The starting design is a nanobody that sits against a largely helical patch of alpha-ribazole phosphatase from Bacteroidota. The structures here are predictions, and every change in binding is a computational model's judgment of them rather than a measurement.

Target: MEIYLVRHTETVCEKGICYGQADVQIKPNYLSIFESIKNQIPKGAIVYSSSLKRCTILANYISSENYKTDSRLMEMNFGDWELKKWNDISLETMNPWMQDFVNVSVPNGESFIQLHKRVVSFLNDLKQSNSSNPVVIITHAGVIRSVLCQIYNLPLQDAFQYKVDFGEVKKIKL

Starting nanobody: DVQLQESGGGLVQAGGSLRLSCAASGSFFFLFQTGWWRQAPGKEREFVARIFFLGFTQLADSVKGRFTISIDSAENTLALQMNRLKPEDTAVYYCFARGTKRYWGQGTQVTVSS

Predicted complex (target, then binder):
């Protein structure tokens, strides 16, 4: 199965702001970027999207409103840290997570292994669909890293070796 | 495995500057977290500065405005620029990286004389 992983385009958030499931908007003047992404997507592809608006706006554009949302494709829930500056989060609060982001949950949020489990659940359902058409998944950096760890059998602790840029399209096989 | 090697320590007068460098021998220098910790005689090891998510930085309050942390991607090295040094900054400075395992360097001595 041929899969195209797409990260949403740049958001209105300033650099250094933590956001995951907070429903932030993308920067304006996105149409030329959306067109470039659409040109990298095969025709007749089945489009899945995170339910967050920064993803669904792109999904709607490239699929002419013919896409499916799945909440398992949402970014990590950063809980109490959502919309704070990373530098303003206290060391006492952050240090346990910094020592083991895979297994330690953000306060009132997720751990990376929890995100990974819901992503794998989605991938398993997708495999069982046995689609002959290419699949497009419009999602977030954390989800893309989780998929790449699964496909390439990489430990989750090493997920950040995968650089994932805004608007980037990655082709993989499932 | 990642092996870490610090350099750049030494003796400096108060108000002076030093630049520490950490070279990595593995493929994962760009892990989730990399940074600097220090240990003064008779004290526990304490956090100094880190880079995480390949770009976000955090510094301890005691060094904000004086220290700067950076990665030189061409040389695959982590640097700590230490300015306006105080005797209280005297410690062994350890390079740290977090990936599949926790990796520590051997440490480099920084001594700040008054």
């Amino acid at each position: 199965m041929e899969i195209y992983l797409v990260r949403h385009t740049e958001t209105v958030c300033e650099k250094g702001i933590c956001y995951g499931q907070a429903d932030v908007q993308i920067k304006p003047n996105y149409l030329s970027i959306f067109e470039s992404i659409k040109n990298q997507i095969p025709k007749g592809a089945i489009v899945y999207s995170s339910s967050l608006k920064r993803c669904t706006i792109l999904a709607n554009y490239i699929s002419s409103e013919n896409y499916k949302t799945d909440s398992r494709l949402m970014e990590m829930n950063f809980g109490d840290w959502e919309l704070k500056k990373w530098n303003d989060i206290s060391l006492e609060t952050m240090n346990p997570w910094m020592q083991d982001f895979v297994n330690v949950s953000v306060p009132n949020g997720e751990s990376f292994i929890q995100l990974h489990k819901r992503v794998v659940s989605f991938l398993n359902d997708l495999k069982q669909s046995n689609s002959s058409n290419p699949v497009v998944i419009i999602t977030h950096a954390g989800v893309i890293r989780s998929v790449l760890c699964q496909i390439y059998n990489l430990p989750l602790q090493d997920a950040f070796q995968y650089k994932v840029d805004f608007g980037e399209v990655k082709k993989i096989k499932l | 495995d990642v092996q870490l090697q610090e350099s750049g320590g030494g003796l400096v007068q108060a108000g002076g500057s030093l630049r520490l460098s950490c070279a990595a021998s593995g493929s994962f220098f760009f892990l989730f977290q990399t940074g600097w910790w220090r240990q003064a005689p008779g004290k526990e090891r304490e956090f100094v500065a880190r880079i995480f998510f390949l770009g976000f930085t955090q510094l301890a309050d005691s060094v904000k405005g004086r220290f700067t942390i950076s990665i030189d991607s061409a040389e695959n090295t982590l640097a700590l620029q230490m300015n306006r040094l105080k005797p209280e900054d005297t410690a062994v400075y350890y390079c740290f990286a977090r990936g599949t395992k926790r990796y520590w360097g051997q440490g480099t001595q920084v001594t700040v004389s008054s």

Numbering is sequential along each chain, with no antibody scheme. The binder's F32 in CDR1 and F52, F53 and F56 in CDR2 cover a hydrophobic surface that includes the target's W86, M94, W97, M98, F101 and F160. Framework residue F47 rests on target L91. Around these, binder R50 hydrogen-bonds to target N95, while CDR3 reaches the target's Q99 and D158. This is the first baseline.

The first candidate combines F30→V, R50→L and Q58→S, and is predicted to bind far worse. In the baseline, R50 lies against target M98 as well as bonding to N95, and Q58 bonds to the backbone of target I89 and touches L91. CDR1's F30 only grazes target F160. Leucine cannot make arginine's hydrogen bond, and serine has less reach than glutamine. Either could matter, but the variant has no reliable pose to inspect.

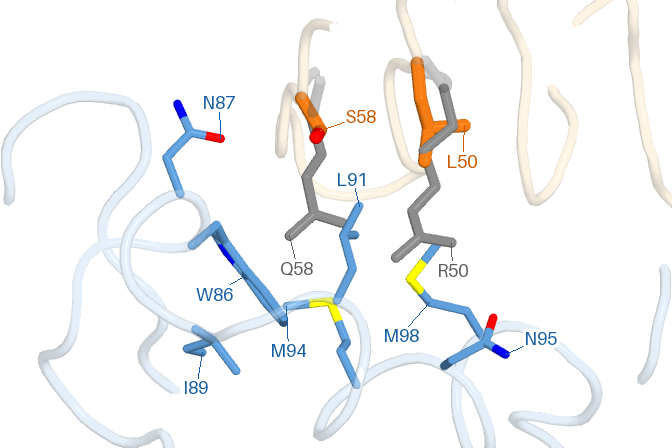
Q58→S and R50→L near target I89, L91, N95 and M98, with old side chains gray, new ones orange and target residues blue. Dashes in these pictures mark polar contacts in a single prediction; only those that persist from model to model count as bonds in the text.

F53→L, on its own, is predicted to impair binding severely. The phenylalanine nestles among the target's W86, W97 and F160, and with leucine the model cannot place the binder with confidence. Leucine is still hydrophobic, so this aromatic cluster probably needs the size and flat face of a ring.

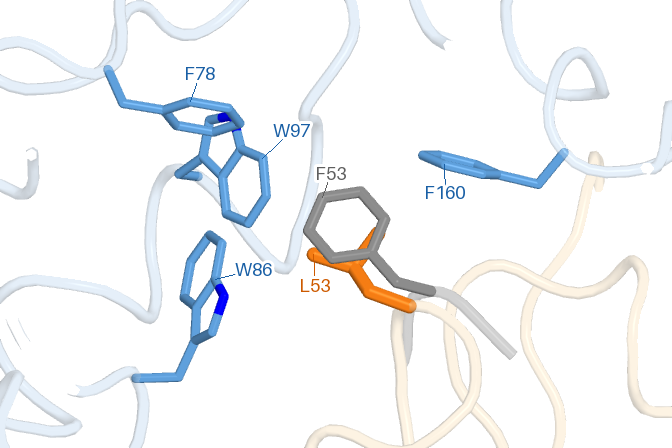
F53→L with target F78, W86, W97 and F160.

With G99→A in CDR3, predicted binding is essentially unchanged. Both residues just brush the target's Q157 and D158, so there seems to be room for a methyl group but little to gain from it. Glycine stays.

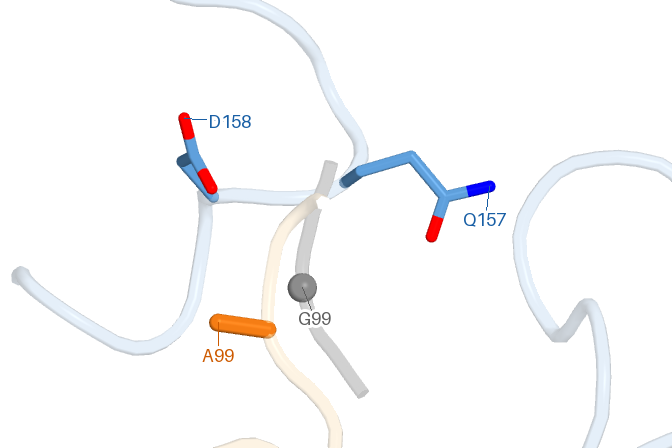
G99→A beside target Q157 and D158.

Making L31→M, F56→K and R102→Q together leaves the modelled interaction much weaker. Binder F56 had covered target G16 and W86, and R102 had bonded to both the side chain and backbone of target Q99. CDR1's L31 had only skimmed target F160. A charge against the tryptophan is a plausible problem, though no dependable pose emerges and the edits cannot be separated.

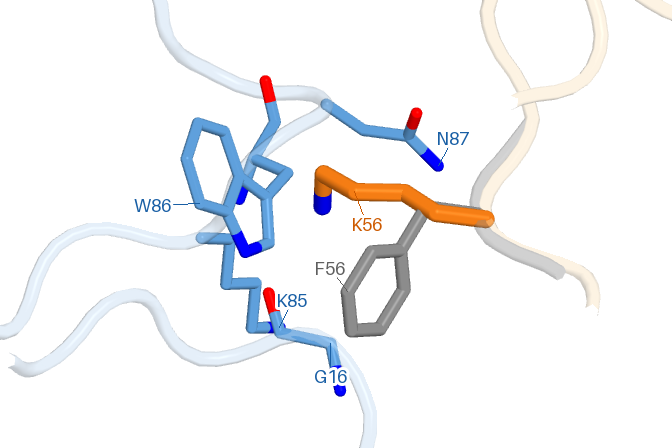
F56→K laid onto the baseline pose, near target G16, K85, W86 and N87.

The candidate with F32→Y, R50→Q and G99→R is expected to be a far weaker binder, and its placement is uncertain. Binder F32 normally sits among target W97, M98, F101 and F160, where a hydroxyl could be buried without a partner. Glutamine shortens the reach toward target N95, and arginine adds considerable bulk to CDR3. Any of these might contribute.

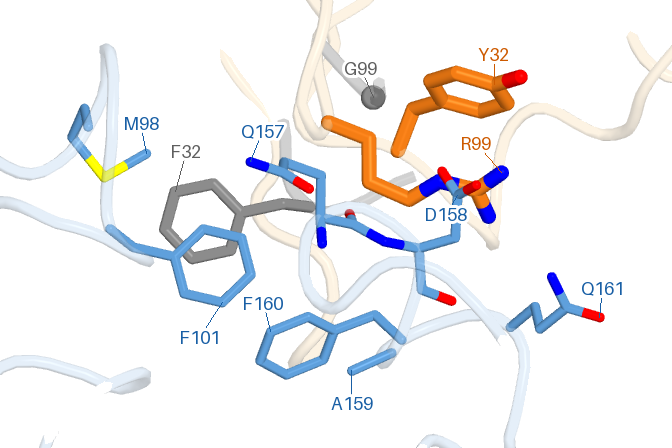
F32→Y and G99→R laid onto the baseline pose, with target M98, F101 and Q157 through Q161.

Next come F30→S, G55→D and R98→K, which are predicted to improve binding and become the baseline. S30 lies against target Q161, a suitable polar neighbor. D55 brings a negative charge to the edge of target K15, where glycine had no steady contact. K98 rests on target Q99 instead of bonding to its backbone, and binder R102 loses its bond to that backbone too. A better polar match at the rim may outweigh those losses, but no single edit can be credited.

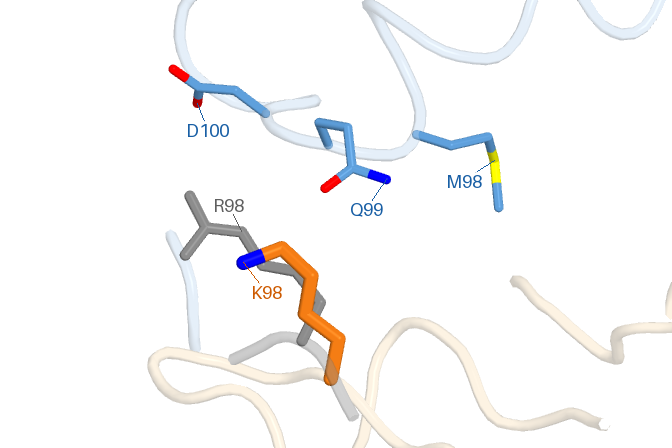
R98→K beside target M98, Q99 and D100.

R50→Y, F56→Y and G99→A are predicted to destabilize the complex sharply, with no convincing pose. Alanine was harmless alone in the earlier baseline, so suspicion falls on the tyrosines. One replaces the flexible arginine at target N95 and M98 with a rigid ring, and the other adds a hydroxyl near target G16 and W86.

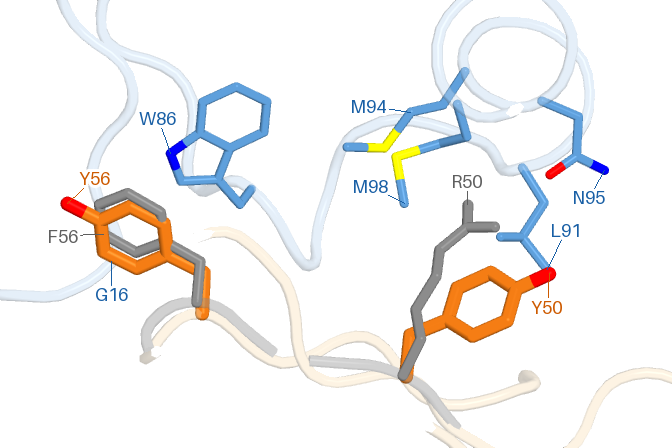
F56→Y and R50→Y with target G16, W86, L91, M94, N95 and M98.

The single edit R102→I makes no appreciable difference to the modelled interaction. Arginine's remaining hydrogen bond to target Q99 disappears, and isoleucine finds no lasting contact. That bond is apparently worth little, as is common where water can substitute. The baseline keeps arginine.

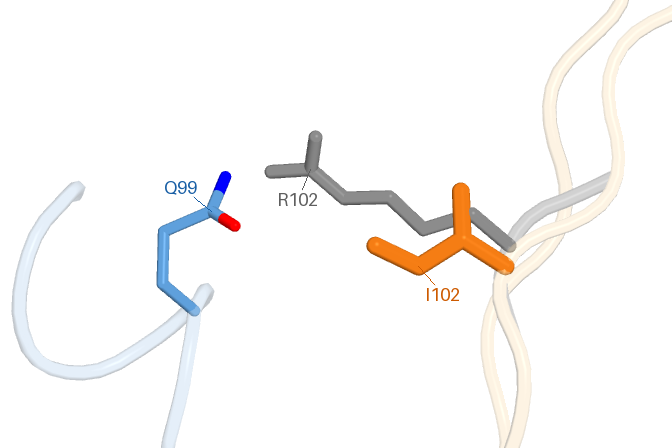
R102→I next to target Q99.

A candidate carrying R50→S, L54→S and D55→L is predicted to bind much worse. None of the new side chains holds a steady contact, so the binder gives up arginine's grip on target N95 and M98, along with light touches on R145, F160 and K15. The damage extends to CDR1, where F32 loses target W97 and M98, and Q33 loses M98. This suggests that R50 helps seat the neighboring loop, although the other edits may share the blame.

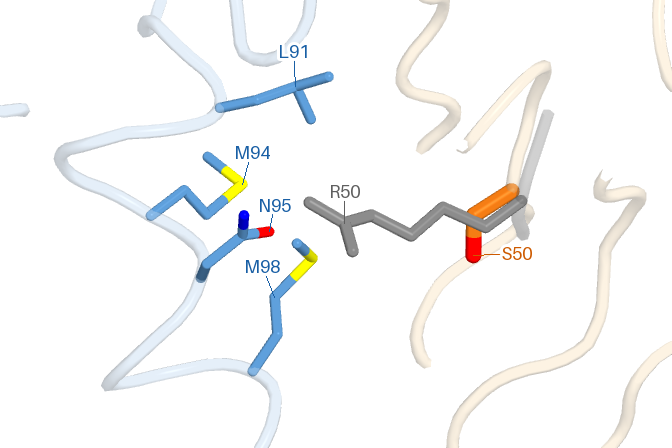
R50→S with target L91, M94, N95 and M98.

The modelled interaction also gets far weaker with F52→Y, F53→S and G99→I, and no trustworthy pose remains. Serine removes the ring from among target F78, W86, W97 and F160, which could be enough given the leucine result. Tyrosine also introduces a hydroxyl where F52 meets target W86, M94 and M98. Its separate effect is unknown, as is that of the isoleucine.

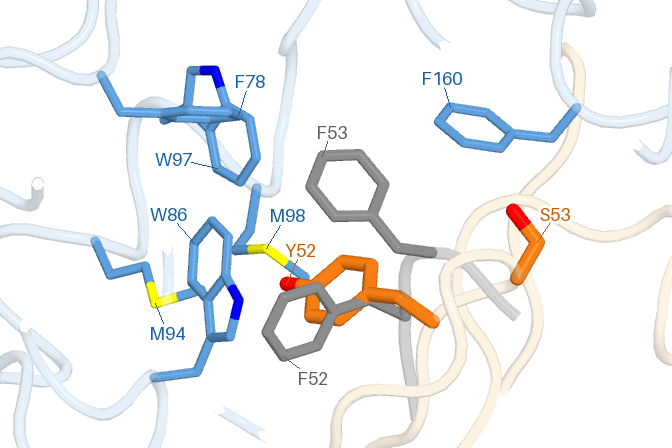
F53→S and F52→Y laid onto the baseline pose, among target F78, W86, M94, W97, M98 and F160.

For F32→L, R50→P and L54→I, the prediction is a large loss of binding, again without a settled pose. Leucine offers less surface to the target's W97, M98, F101 and F160. Proline cannot bond to target N95 and may distort the binder's strand. The swap at 54, on the fringe of target R145 and F160, looks milder.

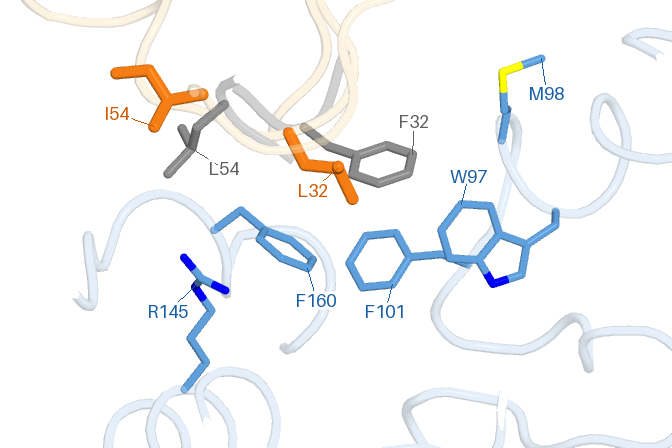
F32→L and L54→I near target W97, M98, F101, R145 and F160.

Q33→F, L54→E and T100→S give what is expected to be a stronger binder, and all are carried forward. F33 lies on target M98 as glutamine did, but an aromatic ring is a natural partner for methionine. E54 comes just within reach of the oppositely charged target K163, and binder D55 settles more closely on target K15. S100 only skims target Q157 and D158, without threonine's hydrogen bond to D158. Better packing and charge matching are both plausible sources of the gain.

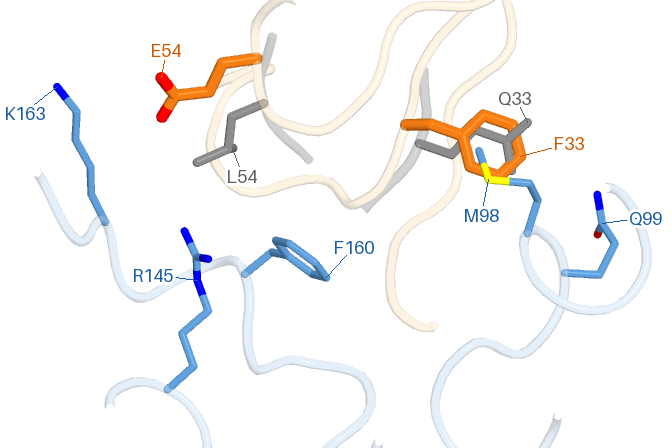
Q33→F and L54→E with target M98, Q99, R145, F160 and K163.

F56→I alone is predicted to stabilize the complex, and it joins the baseline. Isoleucine keeps the contact with target W86 but gives up G16. Next door, the backbone of binder T57 gains a hydrogen bond to target N87, while Q58 loses its bond to the I89 backbone. The smaller, branched side chain probably lets this stretch settle differently while still covering the tryptophan.

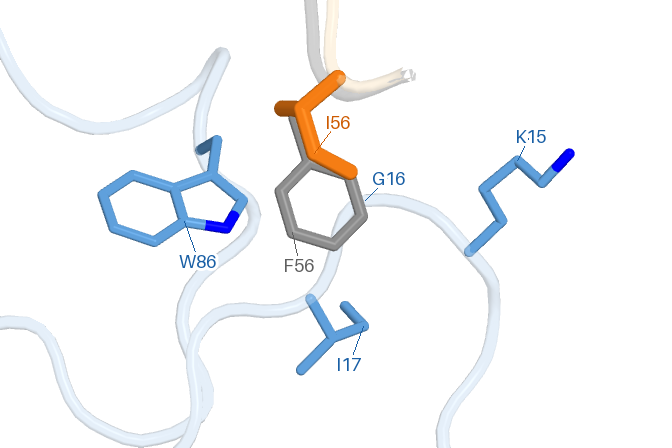
F56→I with target K15, G16, I17 and W86.

With F29→L, S30→I and F32→V, all in CDR1, the modelled interaction gets weaker. V32 still meets target F101 and F160 but no longer reaches W97 or M98. I30 barely meets target Q161, and the bond from binder T57 to target N87 goes. Position 29 grazes target F160 either way. An underfilled space at 32 is a likely contributor, though it is not tested alone.

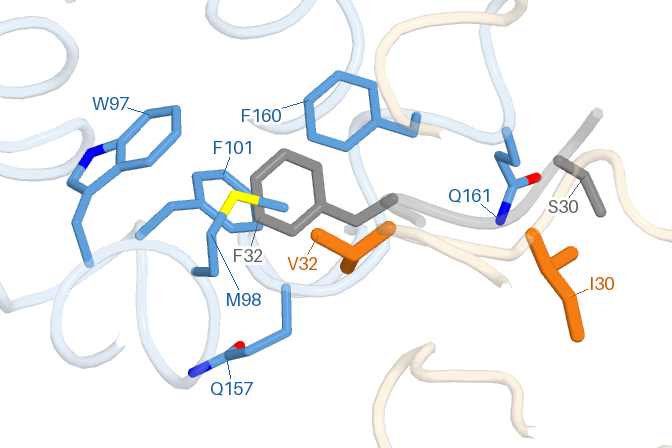
F32→V and S30→I with target W97, M98, F101, Q157, F160 and Q161.

L31→M, G99→N and K101→G are predicted to improve binding, and are kept. The contacts do not explain why. Position 31 still just touches target F160, 99 still brushes target Q157 and D158, and 101 has no steady partner before or after.

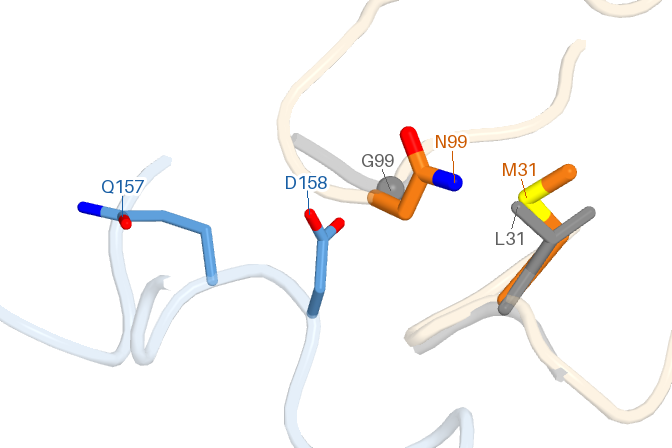
G99→N and L31→M, with target Q157 and D158.

That candidate is the best overall, and is predicted to bind far better than the start. In its confidently modelled interface, binder E54 and D55 form salt bridges with target K163 and K15. Binder S100 now hydrogen-bonds to target D158, and Q58 to the backbone of target W86.

Final nanobody: DVQLQESGGGLVQAGGSLRLSCAASGSFFSMFFTGWWRQAPGKEREFVARIFFEDITQLADSVKGRFTISIDSAENTLALQMNRLKPEDTAVYYCFAKNSGRYWGQGTQVTVSS

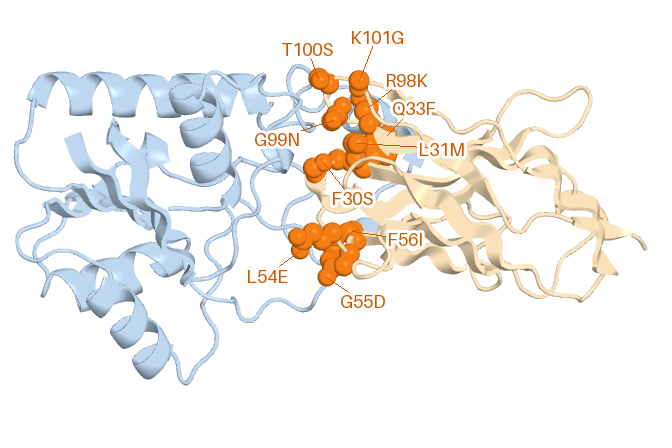
The whole final complex, with the target pale blue, the binder pale orange and side chains that differ from the start as orange spheres.

For this target, the predictions favor a hydrophobic center covering its W86, M94, W97, M98, F101 and F160. The clearest requirement is phenylalanine at binder 53. They also favor keeping phenylalanine at 32 and 52 and arginine at 50, facing target N95, although those were only changed alongside other edits. Binder 56 does better with isoleucine than phenylalanine against target W86, and phenylalanine at 33 is compatible with target M98.

At the rim, the favored designs put acids at binder 54 and 55 opposite the target's lysines, and small polar residues at 30 and 100 near target Q161 and D158. Binder 99 and 102 have some latitude. The predictions argue against shrinking the central rings or replacing R50 and, more tentatively, against adding hydroxyls or charges to the side chains that cover the hydrophobic patch.